The target is bacterial thioredoxin.

Target sequence: MAVLNLTKDNFQSEVMEADVPVIVDFWAAWCGPCKMLSPILEEIAKEANGSIKVGKVNIDDEMELAAQYSIMAVPAVMVVKHGEIAAAAVGFRPKEEILKLLEKPEKQ

Starting nanobody (VHH), numbered sequentially along the chain: EVQLVESGGGLVQPGRSLTLSCAASGFTVSTYNMGWYRQAPGKQRELVAAIRRDRIIYADSVKGRFTISRDNAKNSIYLQMNSLRPEDTALYYCAAARDGITEIYWGQGTQVTVSS

In silico complex, binder last:
């Protein structure tokens, strides 16, 4: 599956109402480490073949979403399961660490 | 060693004002994304306001009432809180982060209680 472009208009339906886990990447065009993370996320989305959704939020275009999810620095990755945030991490992380975030149970 | 020390919390009546201060040491506040988070009992910690690069971000619930500012000479940030409401009651934390880095630095927090 392709990595989704998430905005305030599609976030609820694509992320919060999704039937599968969703990885949400908050990024910005000026962010070098965000560019290093992008191909990792594309690889995860391709390998998941629909069992996981992956989307990206540009924090400069979607400042309200960034504030709503308390994002102060990029990159930031958030895992949403059944409409709840299961895990989050700030900073660049290799693929293995991102996949470990998917293993965390829903807590709130 | 990085330290963030919040001050200025207290008990105030609804509609009143308070100013929170956060003094930083071990780094220069102008080189970090700086912000205020708050956590009410039983709730998740949430962003209140931040200075990120040249942008200031506010949570919708505080827009127009709270103002974040930075004083580079004192290596400090502030949160001016006006028209306080009971729902603003929380432990307020100063936070510092840099883009690309996995660590967020937190202060110990300062309690704000808005009650009659």
């Amino acid at each position: 599956m392709a990595v989704l472009n998430l905005t305030k208009d599609n976030f609820q339906s694509e992320v919060m109402e999704a039937d599968v886990p969703v990885i949400v990447d908050f990024w910005a065009a000026w962010c070098g480490p965000c560019k290093m993370l992008s191909p990792i996320l594309e690889e995860i989305a391709k390998e998941a073949n629909g069992s996981i959704k992956v989307g990206k939020v540009n924090i400069d275009d979607e400042m309200e979403l960034a504030a709503q999810y308390s994002i102060m620095a990029v990159p930031a990755v958030m895992v949403v399961k059944h409409g709840e945030i299961a895990a989050a991490a700030v900073g660049f992380r290799p693929k293995e660490e991102i996949l470990k975030l998917l293993e965390k149970p829903e807590k709130q | 060693e990085v330290q963030l020390v919040e001050s200025g919390g207290g008990l105030v009546q609804p509609g009143r004002s308070l100013t929170l201060s956060c003094a930083a040491s071990g780094f220069t506040v102008s080189t970090y994304n700086m912000g205020w988070y708050r956590q009410a009992p039983g709730k998740q910690r949430e962003l209140v306001a931040a200075i990120r690069r040249d942008r200031i971000i506010y949570a919708d619930s505080v827009k127009g009432r709270f103002t974040i500012s930075r004083d580079n000479a004192k290596n400090s940030i502030y949160l001016q809180m006006n028209s306080l409401r009971p729902e603003d009651t929380a432990l307020y934390y100063c936070a510092a982060a840099r883009d690309g880095i996995t660590e967020i630095y937190w202060g110990q927090g300062t309690q704000v209680t808005v009650s009659s």

Every structure and binding outcome described here is computed, not measured.

What does I101S, in the binder's CDR3 loop, do to the starting design?

Prediction: It is expected to make a stronger binder, and this mutant becomes the running best. Both the old isoleucine and the small, polar serine only graze target Val90 and Gly91, so their own contacts do not explain the gain. Elsewhere, binder Ile104 comes to rest on target Val90, while binder Ala50 loses contact with target Met72. The benefit may be indirect, arising from the way the loop settles.

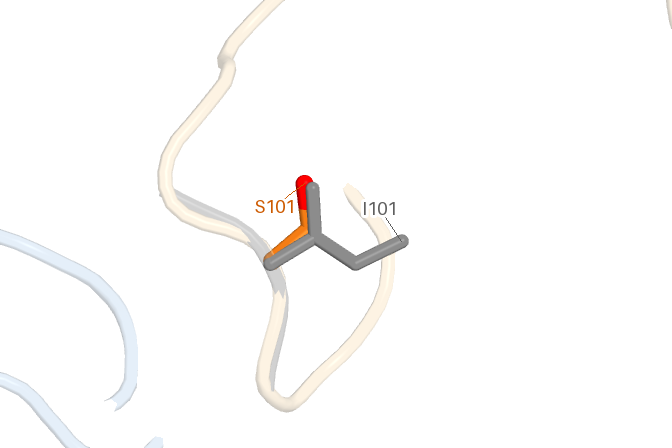
I101S is shown with the old side chain in gray and the new in orange; target residues, blue in these close-ups, are here too distant to be drawn. Only one of the repeated predictions is pictured each time, with dashes for its possible hydrogen bonds; some don't hold up in repeat predictions, and the text doesn't count them.

How does the running best respond to M34E in CDR1?

Prediction: The mutant is inferior by the score, so Met34 stays. Methionine and glutamate alike make only marginal contact with target Met72, and the interface offers no clear explanation. This position usually points into a nanobody's core, where a charge would probably be unwelcome.

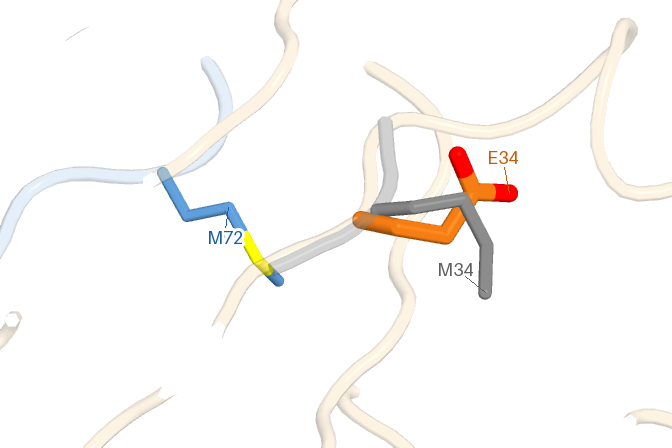
M34E is shown beside target Met72.

What happens when R52W exchanges a charged CDR2 side chain for an aromatic one?

Prediction: The replacement is predicted to boost binding greatly, and it joins I101S in the running best. Binder Arg52 lies against target Ile59 and Met72 and forms a salt bridge with Asp60. Tryptophan gives up the salt bridge but keeps the other contacts, and also reaches target Met63, Ile71, Ala73 and Val74. Its broad ring system probably suits this nonpolar patch better than a flexible, charged chain does.

Packing also shifts nearby. Binder Tyr37 now presses against target Ser70, binder Leu47 meets target Ala67, and target Met72 regains binder Ala50 while losing binder Ala95.

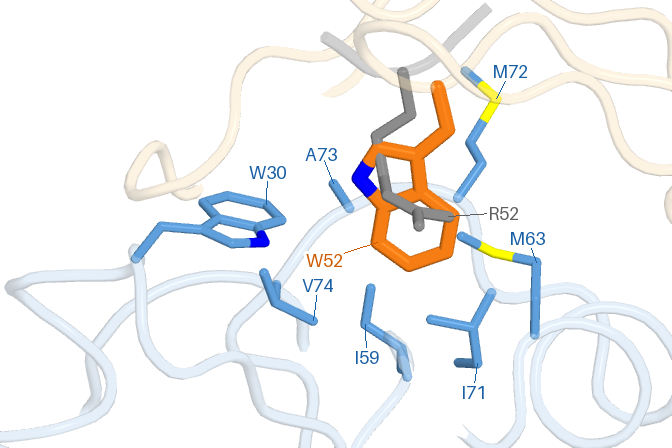
R52W is shown among target Trp30, Ile59, Met63, Ile71, Met72, Ala73 and Val74.

What is the effect of T102P in CDR3?

Prediction: The mutant is about level by the score, and the running best keeps Thr102. The threonine sits against target Gly91 and Arg93, whereas proline only brushes these residues and Val90. Either that packing contributes little, or the stiffness proline brings to the loop makes up for its loss.

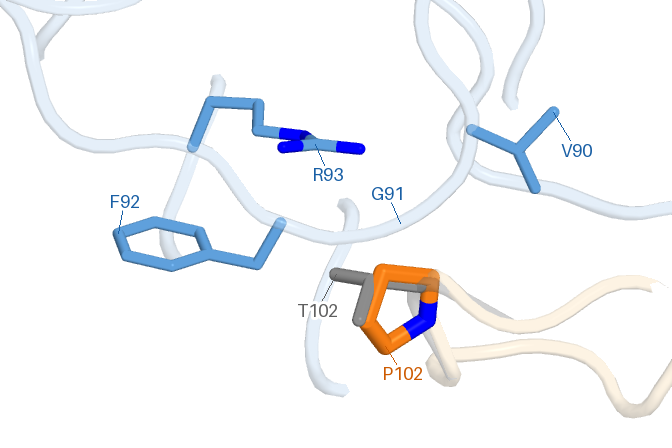
T102P is shown with target Val90, Gly91, Phe92 and Arg93.

How does the design fare with I104V, which shortens a CDR3 side chain by one carbon?

Prediction: It is expected to be a much weaker binder, and Ile104 is retained. Valine still rests on target Val90, but contacts change farther away. Binder Tyr37 and Leu47 lose their hydrogen bonds to target Ser70, and Leu47 also stops packing against it.

New contacts pair binder Trp52, Ala95 and Asp99 with target Ala66, Met72 and Ala73, respectively. The shorter side chain may let the whole nanobody shift, at the expense of the framework's hold on the target.

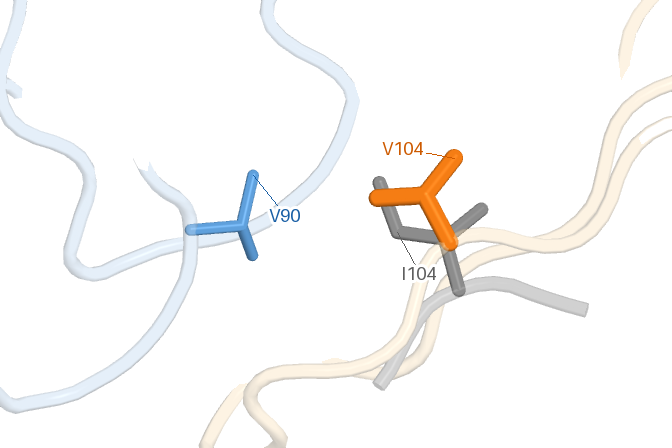
I104V is shown next to target Val90.

What about I104L, which keeps the size of that side chain and moves its branch point?

Prediction: This mutant is less likely to bind, by the model, and is set aside. Leucine only skims target Val90, where isoleucine fits closely, and binder Ala50 loses its contact with target Met72. Taken with the valine result, this suggests that both the length and the shape of isoleucine matter here.

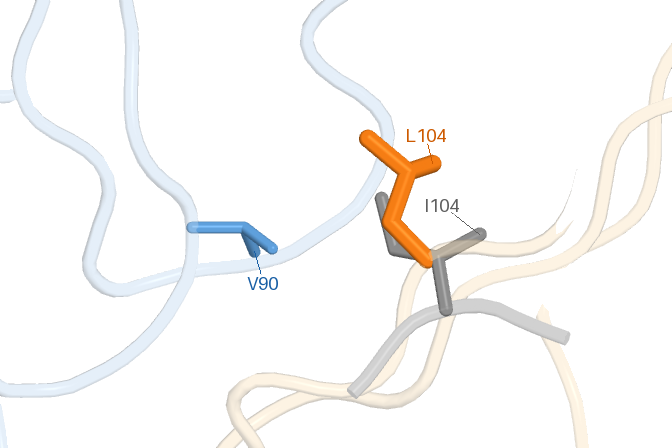
I104L is shown next to target Val90.

What follows from R55Y in CDR2?

Prediction: The replacement is predicted to diminish binding sharply, so Arg55 stays. In the running best, this arginine forms a salt bridge with target Asp60 and lies along target Met63. The mutant cannot be placed reliably on the target, leaving its contacts unknown. Tyrosine has no positive charge to offer the aspartate, which is a plausible cause of the drop.

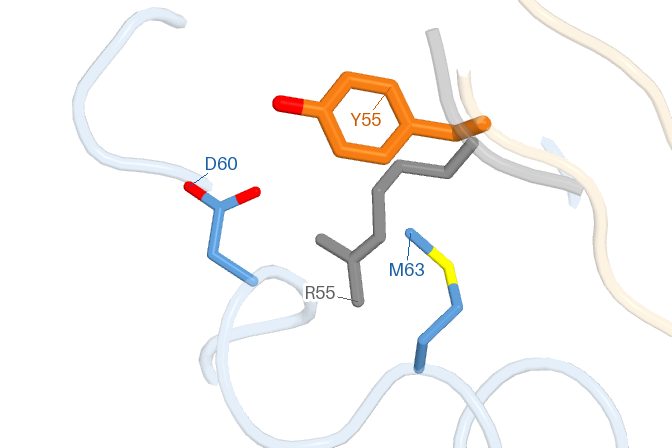
R55Y is laid onto the earlier design's pose, with target Asp60 and Met63.

How does the same exchange play out at a nearby CDR2 position, as R53Y?

Prediction: The mutant is far inferior by the score and is not kept. Binder Arg53 leans on target Trp30, while the tyrosine version yields no trustworthy complex. Arginine can attract an aromatic ring through its positive charge, a cation–π interaction, and a neutral ring may be a poor substitute.

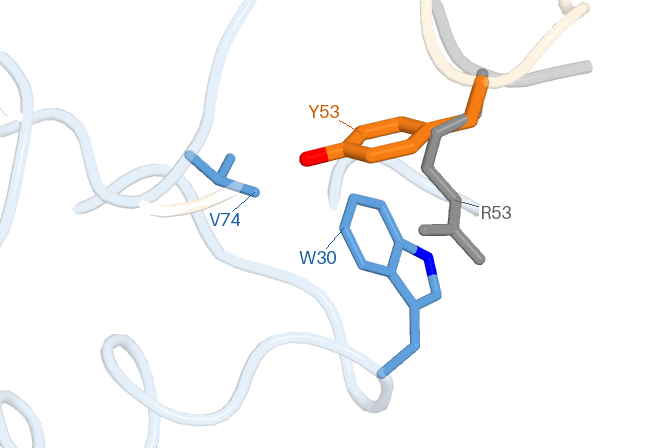
R53Y is overlaid on the earlier design's pose, with target Trp30 and Val74.

What does N33I, a polar-to-nonpolar replacement in CDR1, do?

Prediction: By the model, it makes the nanobody much less likely to bind, and Asn33 remains. The asparagine hydrogen-bonds to the backbone of target Met72, which an isoleucine side chain cannot do. No dependable arrangement emerges for the mutant. A likely lesson is that the target's backbone needs a polar partner even where its side chains are greasy.

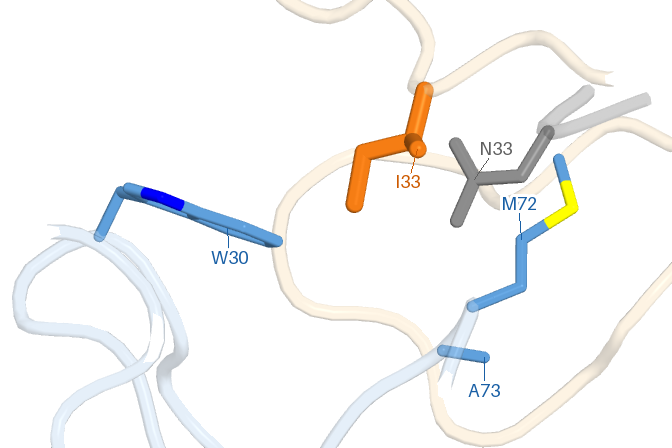
N33I is shown with target Trp30, Met72 and Ala73.

What happens when D99E lengthens an acidic side chain in CDR3?

Prediction: A far weaker binder is expected, and the running best is unchanged. Binder Asp99 nestles against target Trp30 and Val74 and hydrogen-bonds to the Val74 backbone. With glutamate, the nanobody's position on the target is uncertain. Since the charge is the same, the extra carbon may carry the carboxylate past the spot where that bond can form.

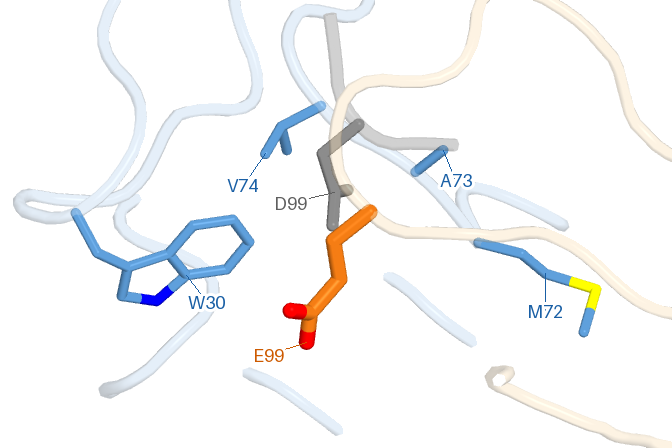
D99E is shown with target Trp30, Met72, Ala73 and Val74.

How does D99V, with a compact nonpolar side chain at that position, compare with the running best?

Prediction: It is predicted to diminish binding severely and is not adopted. Valine might seem a natural partner for target Trp30 and Val74, but its side chain cannot reproduce aspartate's hydrogen bond to the target backbone. That explanation is an inference, because the mutant's own contacts cannot be assigned with confidence.

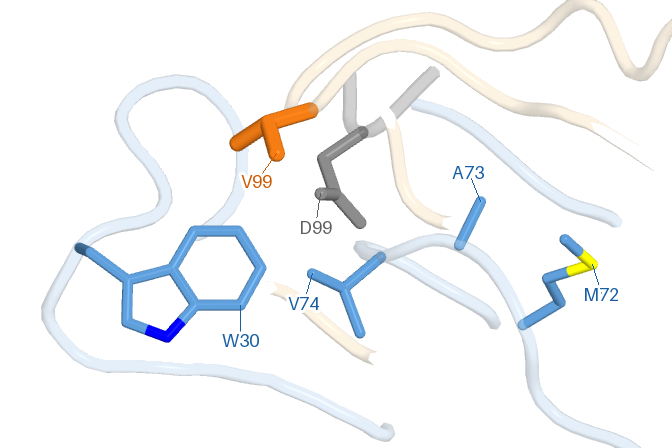
D99V is shown with target Trp30, Met72, Ala73 and Val74.

And what of D99T, which puts a hydroxyl group there?

Prediction: The mutant is greatly inferior by the score, so Asp99 stays. Again there is no reliable complex to inspect. Threonine can form hydrogen bonds, but it is neutral, branches close to the backbone and has a shorter reach. Polarity alone seems insufficient to engage target Val74 as aspartate does.

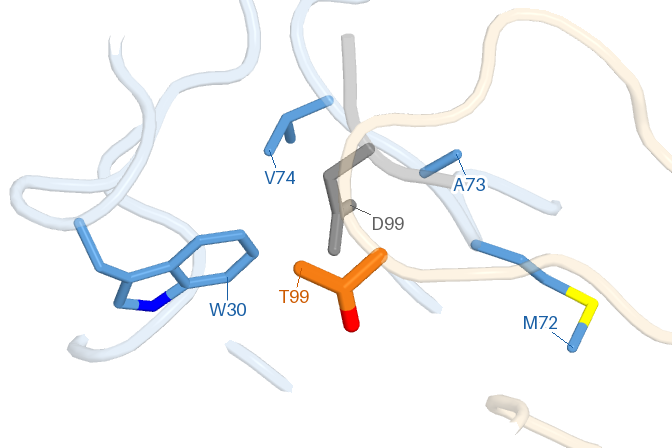
D99T is shown with target Trp30, Met72, Ala73 and Val74.

What comes of R53L, which offers the target an aliphatic side chain in CDR2?

Prediction: Binding becomes much less likely, by the model, and Arg53 is kept. Leucine could in principle cover target Trp30, the arginine's partner, but the mutant finds no convincing placement. As with tyrosine, hydrophobic surface does not appear to stand in for a long, positively charged side chain.

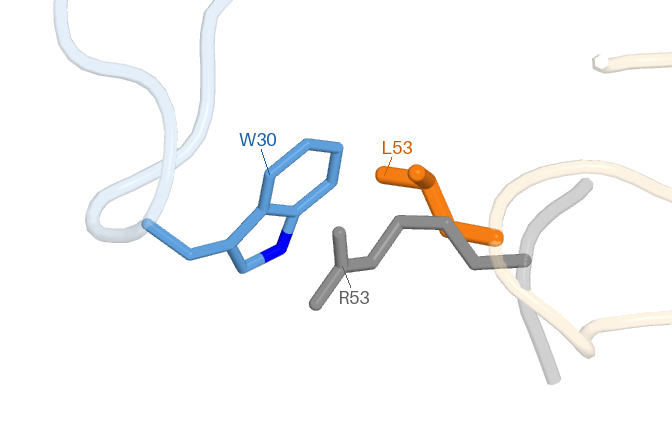
R53L is laid onto the earlier design's pose, beside target Trp30.

What is the result of G100Q, which adds a side chain in CDR3?

Prediction: The mutant is expected to be a much weaker binder, so Gly100 remains. The glycine makes a backbone-to-backbone hydrogen bond with target Val74. Glutamine loses this bond and touches target Pro33 instead.

The hydrogen bonds from binder Tyr37 and Leu47 to target Ser70 also disappear, along with Leu47's packing there. Binder Ile57 gains contact with target Glu64, and binder Ala95 and Ala97 with target Met72. Making room for the side chain probably pushes the nanobody out of its hydrogen-bonded alignment.

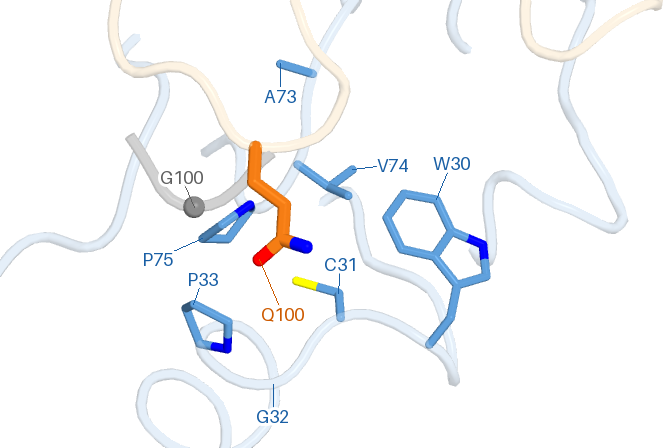
G100Q is shown with target Trp30 through Pro33 and Ala73 through Pro75.

How does the design respond to D99K, a charge reversal in CDR3?

Prediction: The replacement is predicted to diminish binding greatly and is not carried forward. The lysine mutant has no well-defined position on the target. Its long, positive side chain cannot accept a hydrogen bond from the backbone of target Val74. Together with glutamate, valine and threonine, it points to a site that needs both the reach and the chemistry of aspartate.

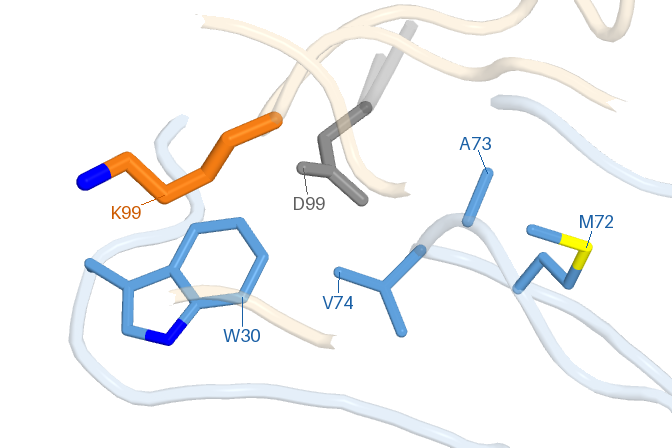
D99K is shown with target Trp30, Met72, Ala73 and Val74.

What does R53A, which leaves a methyl group at this CDR2 position, do?

Prediction: The mutant is far inferior by the score, and the running best stands. Alanine still contacts target Trp30, as arginine does, so the contacts alone do not account for the drop. Since tyrosine and leucine also fare badly, arginine's charge, its length or both probably matter more than simply touching the ring.

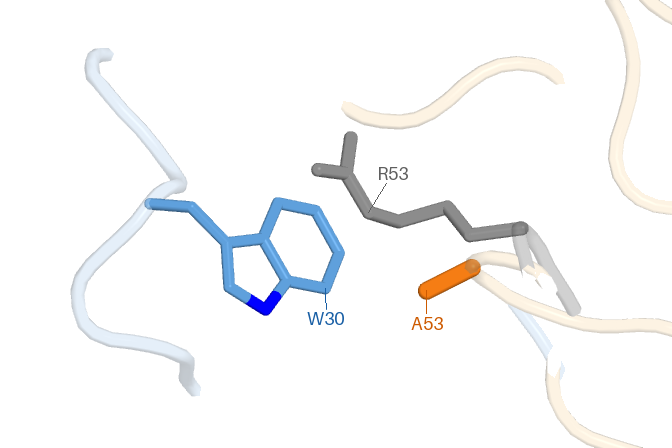
R53A is shown beside target Trp30.

The best design overall is I101S+R52W. It is expected to be a far stronger binder than the starting nanobody, and its interface is predicted with confidence.

Final sequence: EVQLVESGGGLVQPGRSLTLSCAASGFTVSTYNMGWYRQAPGKQRELVAAIWRDRIIYADSVKGRFTISRDNAKNSIYLQMNSLRPEDTALYYCAAARDGSTEIYWGQGTQVTVSS

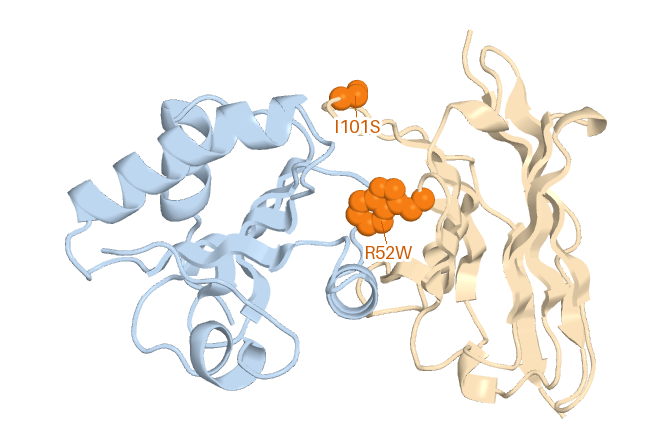
The final complex is shown with the target in pale blue, the binder in pale orange and the side chains of I101S+R52W as orange spheres.

Against this thioredoxin, the predictions favor a large aromatic side chain at binder position 52, where tryptophan covers target Ile59, Met63 and the stretch from Ile71 to Val74. Around it they favor hydrogen bonds: binder Asn33 to the backbone of target Met72, binder Asp99 and Gly100 to the backbone of target Val74, and framework Tyr37 and Leu47 to target Ser70. They also prefer binder Arg53 against target Trp30, binder Arg55 paired with target Asp60, and binder Ile104 on target Val90. Serine is preferred to isoleucine at binder position 101, while position 102 tolerates threonine or proline.

The predictions argue against treating the binder's arginines alike, since an aromatic ring helps at position 52 but tyrosine hurts at 53 and 55. They also discourage placing an acid at 34, a nonpolar residue at 33 or a bulky side chain at 100, and they disfavor even conservative replacements of Asp99 and Ile104.